The surface this binder covers is a largely helical, hydrophobic patch near the C-terminus of a LuxR C-terminal-related transcriptional regulator from the Rhizobium/Agrobacterium group. The structures here are computed rather than measured, so every effect on binding is a prediction.

Target sequence: MSLKILQIRPKSSGELEEMEPAPTDMSSMSVANELATLTKREKDVLRLIVQGRSAKEAAVDLAVSKRTIEVHRYNAMKKLRAKNTAQIAFRYASQLLASN

Starting minibinder, 87 residues: SPAEERLLALIRISAKYLARQLEKNGFPAAGARVRRLARRVIEDPGFSPEQRARFLDAMLALGLSVLEGKFDGVDEALDVVERAVNQ

The predicted pose of the binder on its target:
Amino acid sequence: MSLKILQIRPKSSGELEEMEPAPTDMSSMSVANELATLTKREKDVLRLIVQGRSAKEAAVDLAVSKRTIEVHRYNAMKKLRAKNTAQIAFRYASQLLASN
Amino acid sequence: SPAEERLLALIRISAKYLARQLEKNGFPAAGARVRRLARRVIEDPGFSPEQRARFLDAMLALGLSVLEGKFDGVDEALDVVERAVNQ
Repeated sequence: MSLKILQIRPKSSGELEEMEPAPTDMSSMSVANELATLTKREKDVLRLIVQGRSAKEAAVDLAVSKRTIEVHRYNAMKKLRAKNTAQIAFRYASQLLASN
Repeated sequence: SPAEERLLALIRISAKYLARQLEKNGFPAAGARVRRLARRVIEDPGFSPEQRARFLDAMLALGLSVLEGKFDGVDEALDVVERAVNQ
């Protein structure tokens, strides 16, 4: 992939105007299908973690132990075949935040 | 509004992870630029939701590219983004 899919509109009044065409429905459906494999708690945990909450903070927010958070995160990452939280942020965060 | 708060959160998240990826992969100046641009886009009330959405799309596209190990053209993409936010 090159950066050619990233288009910023030419300035006219200081706004960003070069945009790629909207992502295809197939790309958005793929993310939705992948997220559908997660339980509600797994999604809740990823949503908090990607926003920068620590496992301890997420545990307080969800009223569970820190170990339970870590188990949910591990299971969610395994289901998504994600290697790190950055992948969650770039691929899934938009739909994770929209679903709450 | 809830939609605007979600958009700002996504910008914050994407910029944080993109900057981290750039910094750990040997592009600390690009990472610092990402952090500065994102801060301005978030904090300056003069940006419309449409402008912020376009900035987010740029961060996500760059993020996916750098996760694949593709760092060529990052500085050029950031030049375009920065020119757009600075007018």

At the outset, the binder's helix 1 lies across target Val50, Gln51 and the stretch from Thr85 to Ala98. Helix 3 meets the target around Phe90 and, along with helix 4, touches its N-terminal segment. Each round mutates the baseline, meaning the best design so far.

Problem: Binder Ala9, in helix 1, only grazes target Leu97. What does A9L do?

Solution: The mutant outperforms the starting design in silico and becomes the baseline. Leu9 rests against target Gln51 and Leu97, probably because its longer side chain spans a gap that alanine leaves open. The binder shifts, and its Ile13 loses contact with target Ala89.

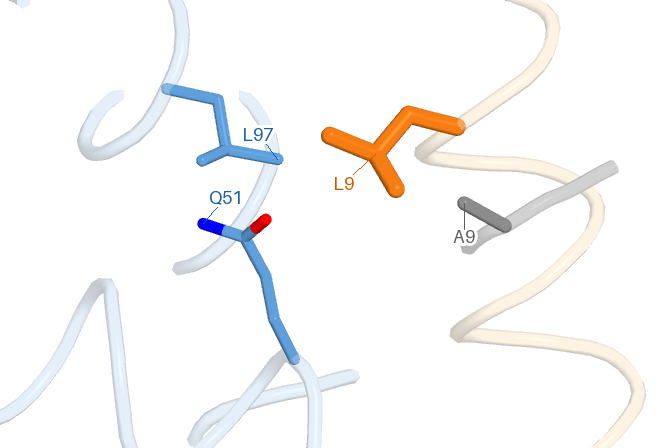
A9L beside target Gln51 and Leu97, with the old side chain in gray, the new one in orange and target residues in blue. Throughout, dashed lines are the polar contacts of just the one model drawn; the description keeps to bonds found in a majority of the models.

Problem: Binder Ala58 in helix 3 brushes target Ile5 and Ile8, while Glu76 in helix 4 lies against target Leu16. How does A58I/E76R fare?

Solution: Predicted binding is about the same, so the baseline stays. Ile58 settles against target Ile8, but Arg76 finds no lasting partner. The gain and loss may cancel, or neither contact may matter much.

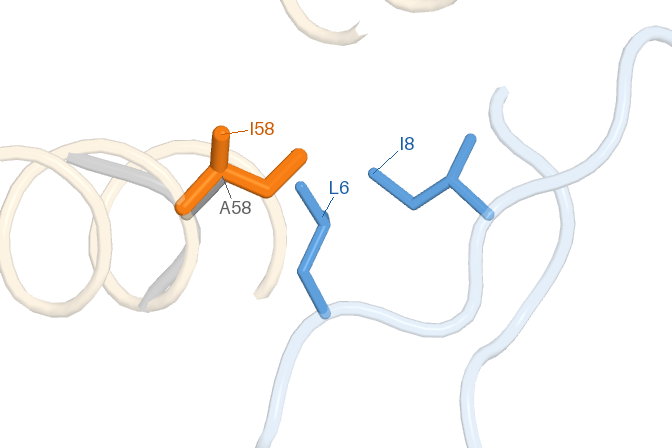
A58I near target Leu6 and Ile8, with the old binder overlaid on the new pose.

Problem: Neither Ala53 nor Arg54, in the binder's helix 3, keeps contact with the target. What comes of A53G/R54H?

Solution: The pair ties with the baseline in silico and is set aside. His54 reaches target Ile5 while Gly53 stays out of contact, suggesting that another touch on the N-terminal segment is worth little.

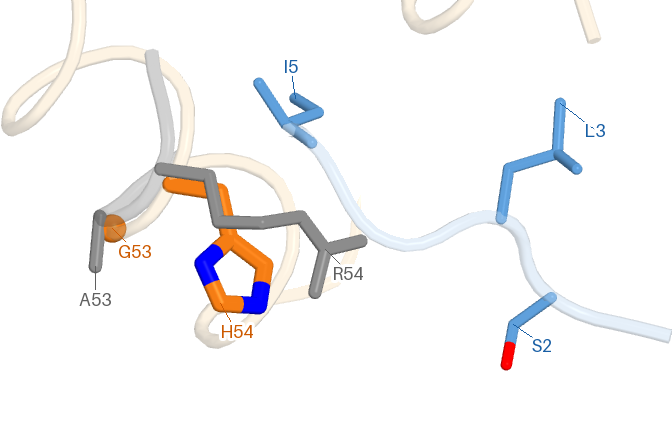
A53G/R54H with target Ser2, Leu3 and Ile5.

Problem: Binder Ile13, in helix 1, sits against target Val50 and Gln51. What happens when I13L moves the side chain's branch point?

Solution: This is a poorer predicted binder, and Ile13 stays. Leu13 keeps target Gln51 but loses Val50. As the pose adjusts, binder Leu9 leaves target Gln51 and binder Val80 leaves target Ile8. Isoleucine's shape may fit better in this setting, though the losses elsewhere could also be responsible.

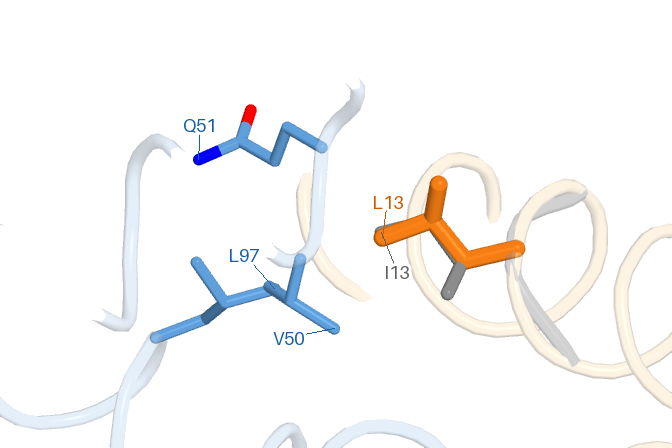
I13L with target Val50, Gln51 and Leu97, the old binder superimposed on the new pose.

Problem: Binder Ser14 in helix 1 skims target Phe90, and Val80 in helix 4 leans on target Ile8. What is the effect of S14T/V80I?

Solution: The prediction hardly moves, and neither mutation is kept. Thr14 makes fuller contact with target Phe90, and Ile80 remains on target Ile8. An extra carbon at each site seems to be tolerated without adding much.

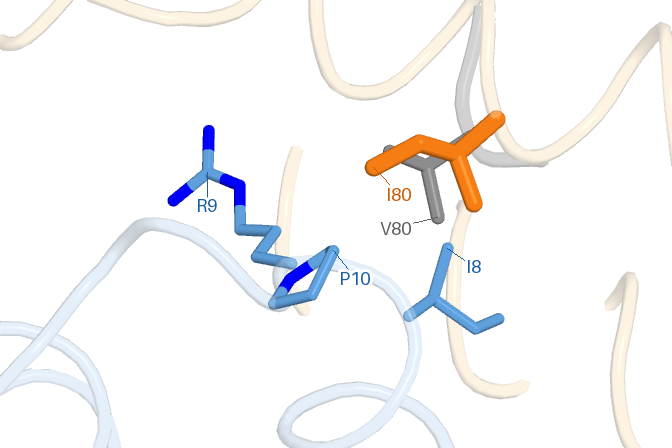
V80I near target Ile8, Arg9 and Pro10, with the old binder overlaid on the new pose.

Problem: Target Ile8 is touched lightly by binder Ala61, in helix 3, and more fully by binder Val80. How does A61K/V80L compare?

Solution: It comes out level in silico, leaving the baseline in place. Lys61 just reaches target Glu18, Leu80 has no stable contact, and binder Ala77 picks up target Leu16. Lysine and glutamate attract, but such a glancing encounter probably contributes little.

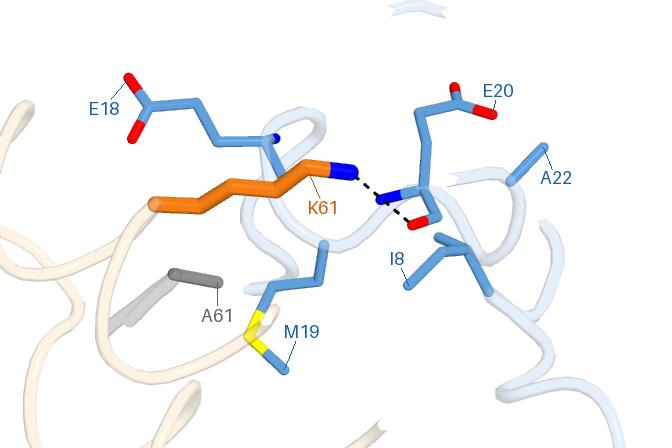
A61K with target Ile8, Glu18, Met19, Glu20 and Ala22.

Problem: Binder Asp57, in helix 3, lies against target Ile5. What follows when D57M trades its charge for a flexible hydrophobic chain?

Solution: The design underperforms in silico and is dropped. Met57 contacts target Ile5 and Leu6, while binder Val80 comes away from target Ile8. The local chemistry looks well matched, so the contacts do not readily explain the result.

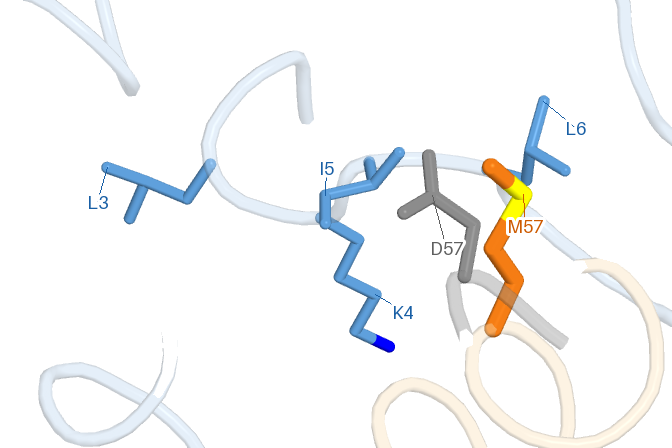
D57M beside target Leu3, Lys4, Ile5 and Leu6.

Problem: Binder Ala58 makes only faint contact with target Ile5 and Ile8. What does A58K change?

Solution: Predicted binding holds steady, and the baseline is retained. Lys58 has no consistent partner, and binder Val80 again loses target Ile8. That this carries no evident cost suggests the Ile8 contact is dispensable.

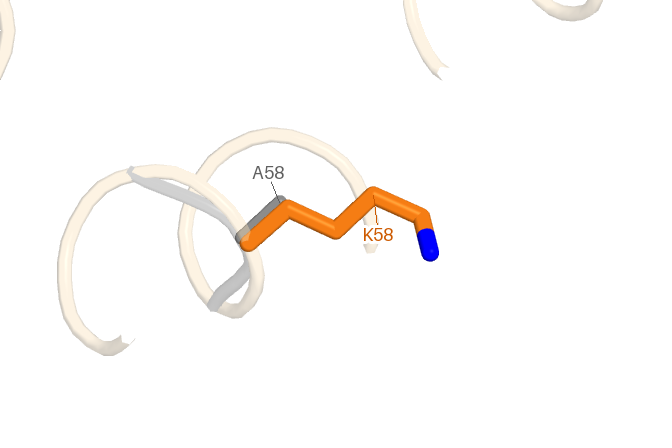
A58K with the old binder overlaid on the new pose and no target residue near enough to draw.

Problem: In the binder's helix 3, Leu60 rests on target Phe90, and Leu67 covers target Ala86, Gln87 and Phe90. Where does L60N/L67I lead?

Solution: It gives a better predicted binder, and both mutations join A9L in the baseline. Asn60 and Ile67 keep their predecessors' partners, but the pose shifts and binder Tyr17 gains a hydrogen bond to the backbone of target Ile49. Binder Leu9 and Val80 lose target Gln51 and Ile8, respectively. Reshaping helix 3 may help seat helix 1, although neither mutation can be credited separately.

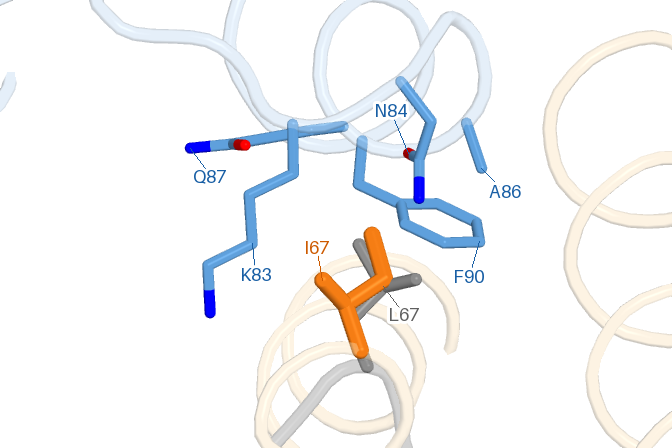
L67I among target Lys83, Asn84, Ala86, Gln87 and Phe90.

Problem: Binder Asn60 now lies against target Phe90. What happens when N60G removes its side chain?

Solution: The mutant underperforms by a wide margin in silico, so Asn60 stays. Gly60 scarcely reaches target Phe90, and binder Ile13 loses target Val50. Glycine probably leaves the aromatic ring less covered, and its flexibility may also loosen helix 3.

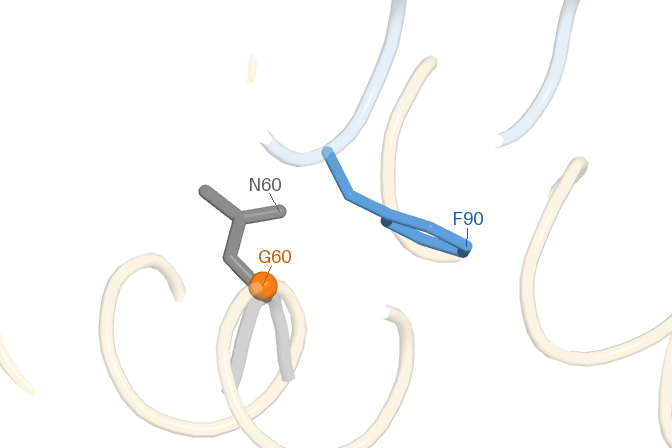
N60G beside target Phe90, the old binder superimposed on the new pose.

Problem: Binder Asn60 and Leu64, a turn apart in helix 3, both contact target Phe90. How does N60W/L64V do?

Solution: The result is a far poorer predicted binder, which is discarded. Trp60 still meets target Phe90, but Val64 falls out of contact. Binder Tyr17 loses its packing and backbone hydrogen bond with target Val50, although binder Leu9 regains target Gln51. The bulky tryptophan may displace the binder, the valine may be too short, or both.

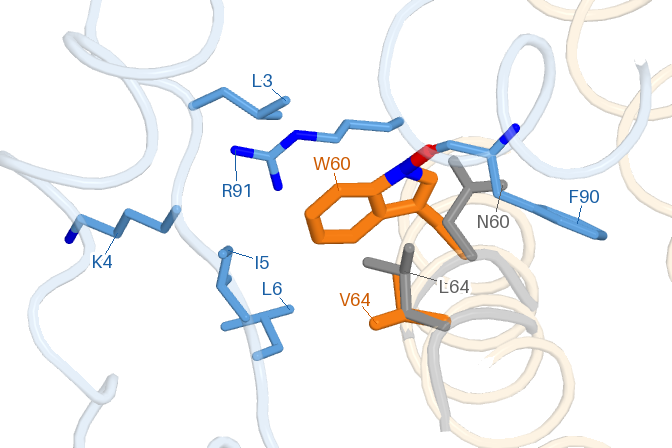
N60W/L64V with target Leu3, Lys4, Ile5, Leu6, Phe90 and Arg91, the old binder overlaid on the new pose.

Problem: Binder Tyr17, in helix 1, hydrogen bonds to the backbone of target Ile49 and Val50 and nestles among Val50, Thr85, Ala86, Ala89 and Phe90. What does Y17K do?

Solution: Lysine underperforms tyrosine in silico and is not adopted. It keeps target Ala86, Ala89 and Phe90 but loses the other partners and the hydrogen bonds, while binder Leu9 recovers target Gln51. A flexible chain seems a poor substitute for a rigid ring that holds a hydroxyl against the target's backbone.

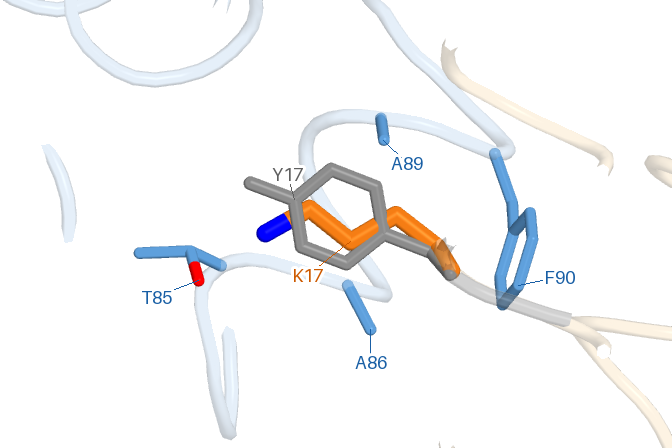
Y17K with target Thr85, Ala86, Ala89 and Phe90, the old binder overlaid on the new pose.

Problem: Binder Tyr17 bridges the target's Ile49 and Val50 backbone and its Phe90 helix, while binder Ile67 covers target Ala86, Gln87 and Phe90. What about Y17L/I67T?

Solution: Together they make a poorer predicted binder, so the baseline stands. Leu17 retains only target Ala86 and Phe90, whereas Thr67 keeps its partners and adds a hydrogen bond to target Gln87. Binder Ser14 gains target Phe90, and binder Leu64 gains target Gln87 and Arg91, but binder Leu9 and Gln21 lose target Leu97 and Ala86, respectively. Given the previous round, losing tyrosine is a plausible cause, though threonine may contribute.

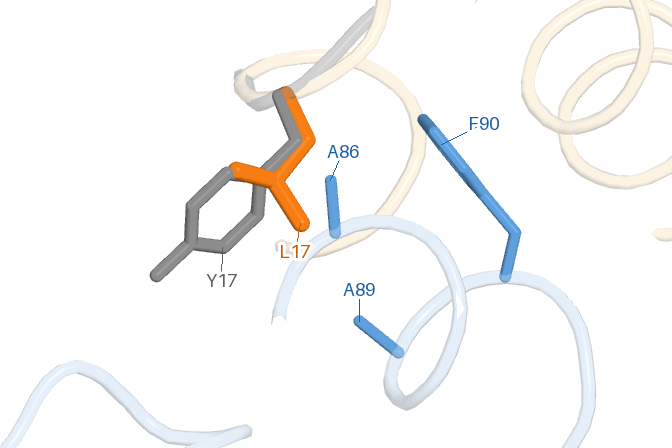
Y17L near target Ala86, Ala89 and Phe90, the old binder superimposed on the new pose.

Problem: Early in helix 1, binder Arg6 lies along target Leu97 and Ala98, and binder Leu10 meets target Ala93, Ser94 and Leu97. How does R6S/L10M fare?

Solution: In silico, this pair underperforms the baseline and is left behind. Ser6 makes no lasting contact, Met10 misses target Ala93, and binder Leu9 slips off target Leu97. Arginine's long carbon stem probably supplies packing that serine cannot, but this round does not separate the mutations.

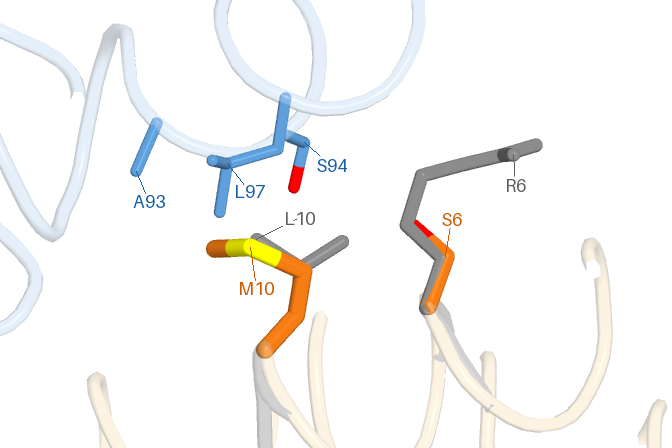
R6S/L10M with target Ala93, Ser94 and Leu97, the old binder overlaid on the new pose.

Problem: Binder Leu18 in helix 1 touches target Phe90, as does binder Ile67, which also meets target Ala86 and Gln87. What results from L18F/I67V?

Solution: The variant is a comparable predicted binder and is not carried forward. Phe18 stays on target Phe90, which becomes Val67's only partner. The larger ring might offset the smaller valine, or each change might simply be tolerated.

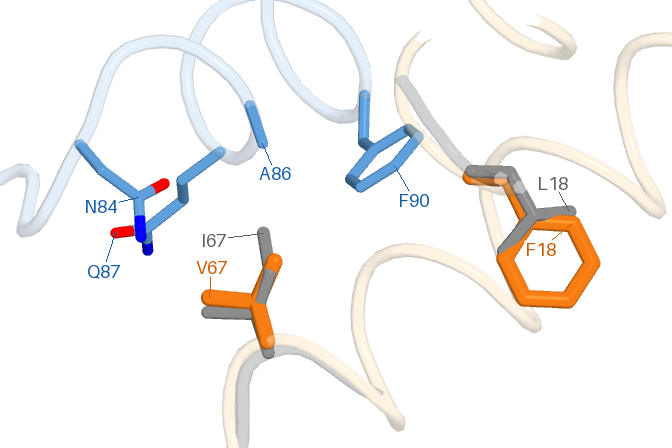
L18F/I67V with target Asn84, Ala86, Gln87 and Phe90, the old binder overlaid on the new pose.

Problem: Binder Ile13 still contacts target Val50 and Gln51. What does I13L do now that the baseline includes L60N/L67I?

Solution: This time it roughly matches the baseline in silico, and Ile13 remains. Leu13 again keeps only target Gln51, and binder Tyr17 loses its hydrogen bond to target Ile49. The contacts do not explain why these losses are tolerated, but the mutation's cost appears to depend on the rest of the interface.

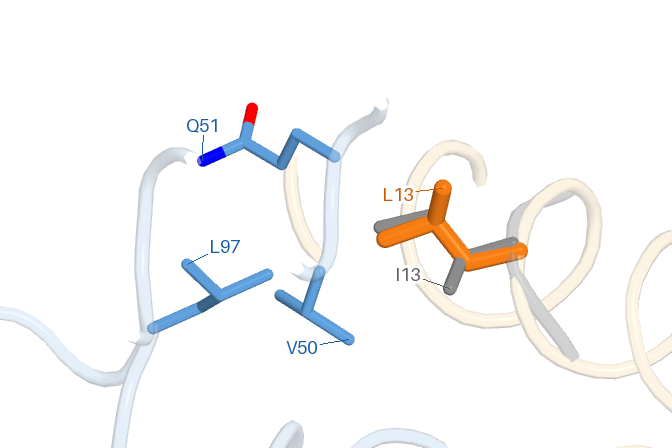
I13L beside target Val50, Gln51 and Leu97, the old binder superimposed on the new pose.

The best design overall carries A9L/L60N/L67I. It is a far better predicted binder than the starting design, and its interface is modeled with confidence.

Final sequence: SPAEERLLLLIRISAKYLARQLEKNGFPAAGARVRRLARRVIEDPGFSPEQRARFLDAMNALGLSVIEGKFDGVDEALDVVERAVNQ

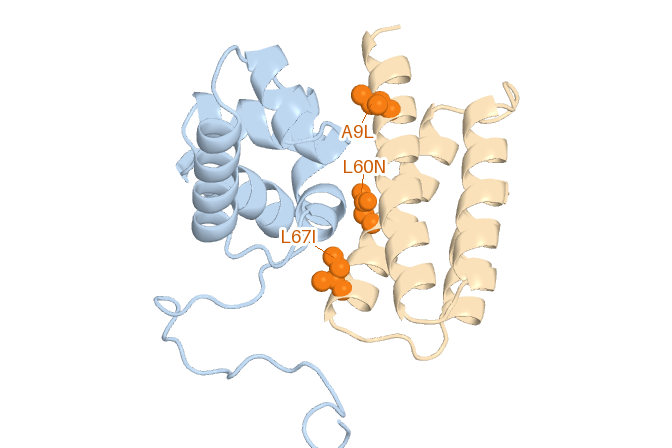
The final complex, with the target in pale blue, the binder in pale orange and the side chains changed by A9L/L60N/L67I as orange spheres.

The predictions favor a binder that surrounds target Phe90 from helices 1 and 3 and extends to target Val50 and Leu97. On binder helix 1, that means tyrosine at 17, combining ring packing with hydrogen bonds to the target's backbone. It also means hydrophobic side chains at 9, 10, 13 and 18, with leucine preferred to alanine at 9 and isoleucine the safer choice at 13. The long side chains of binder Arg6 and Gln21 cover the ends of the patch.

On binder helix 3, the favored combination is medium-sized: Asn60, Leu64 and Ile67, all against target Phe90. The predictions argue most strongly against glycine at 60 and against N60W/L64V, and they also discourage replacing Tyr17, or introducing R6S/L10M or D57M. Added contacts with the target's N-terminal segment bring no predicted gain in these rounds, so a close fit to the helical patch appears to matter more than a wider footprint.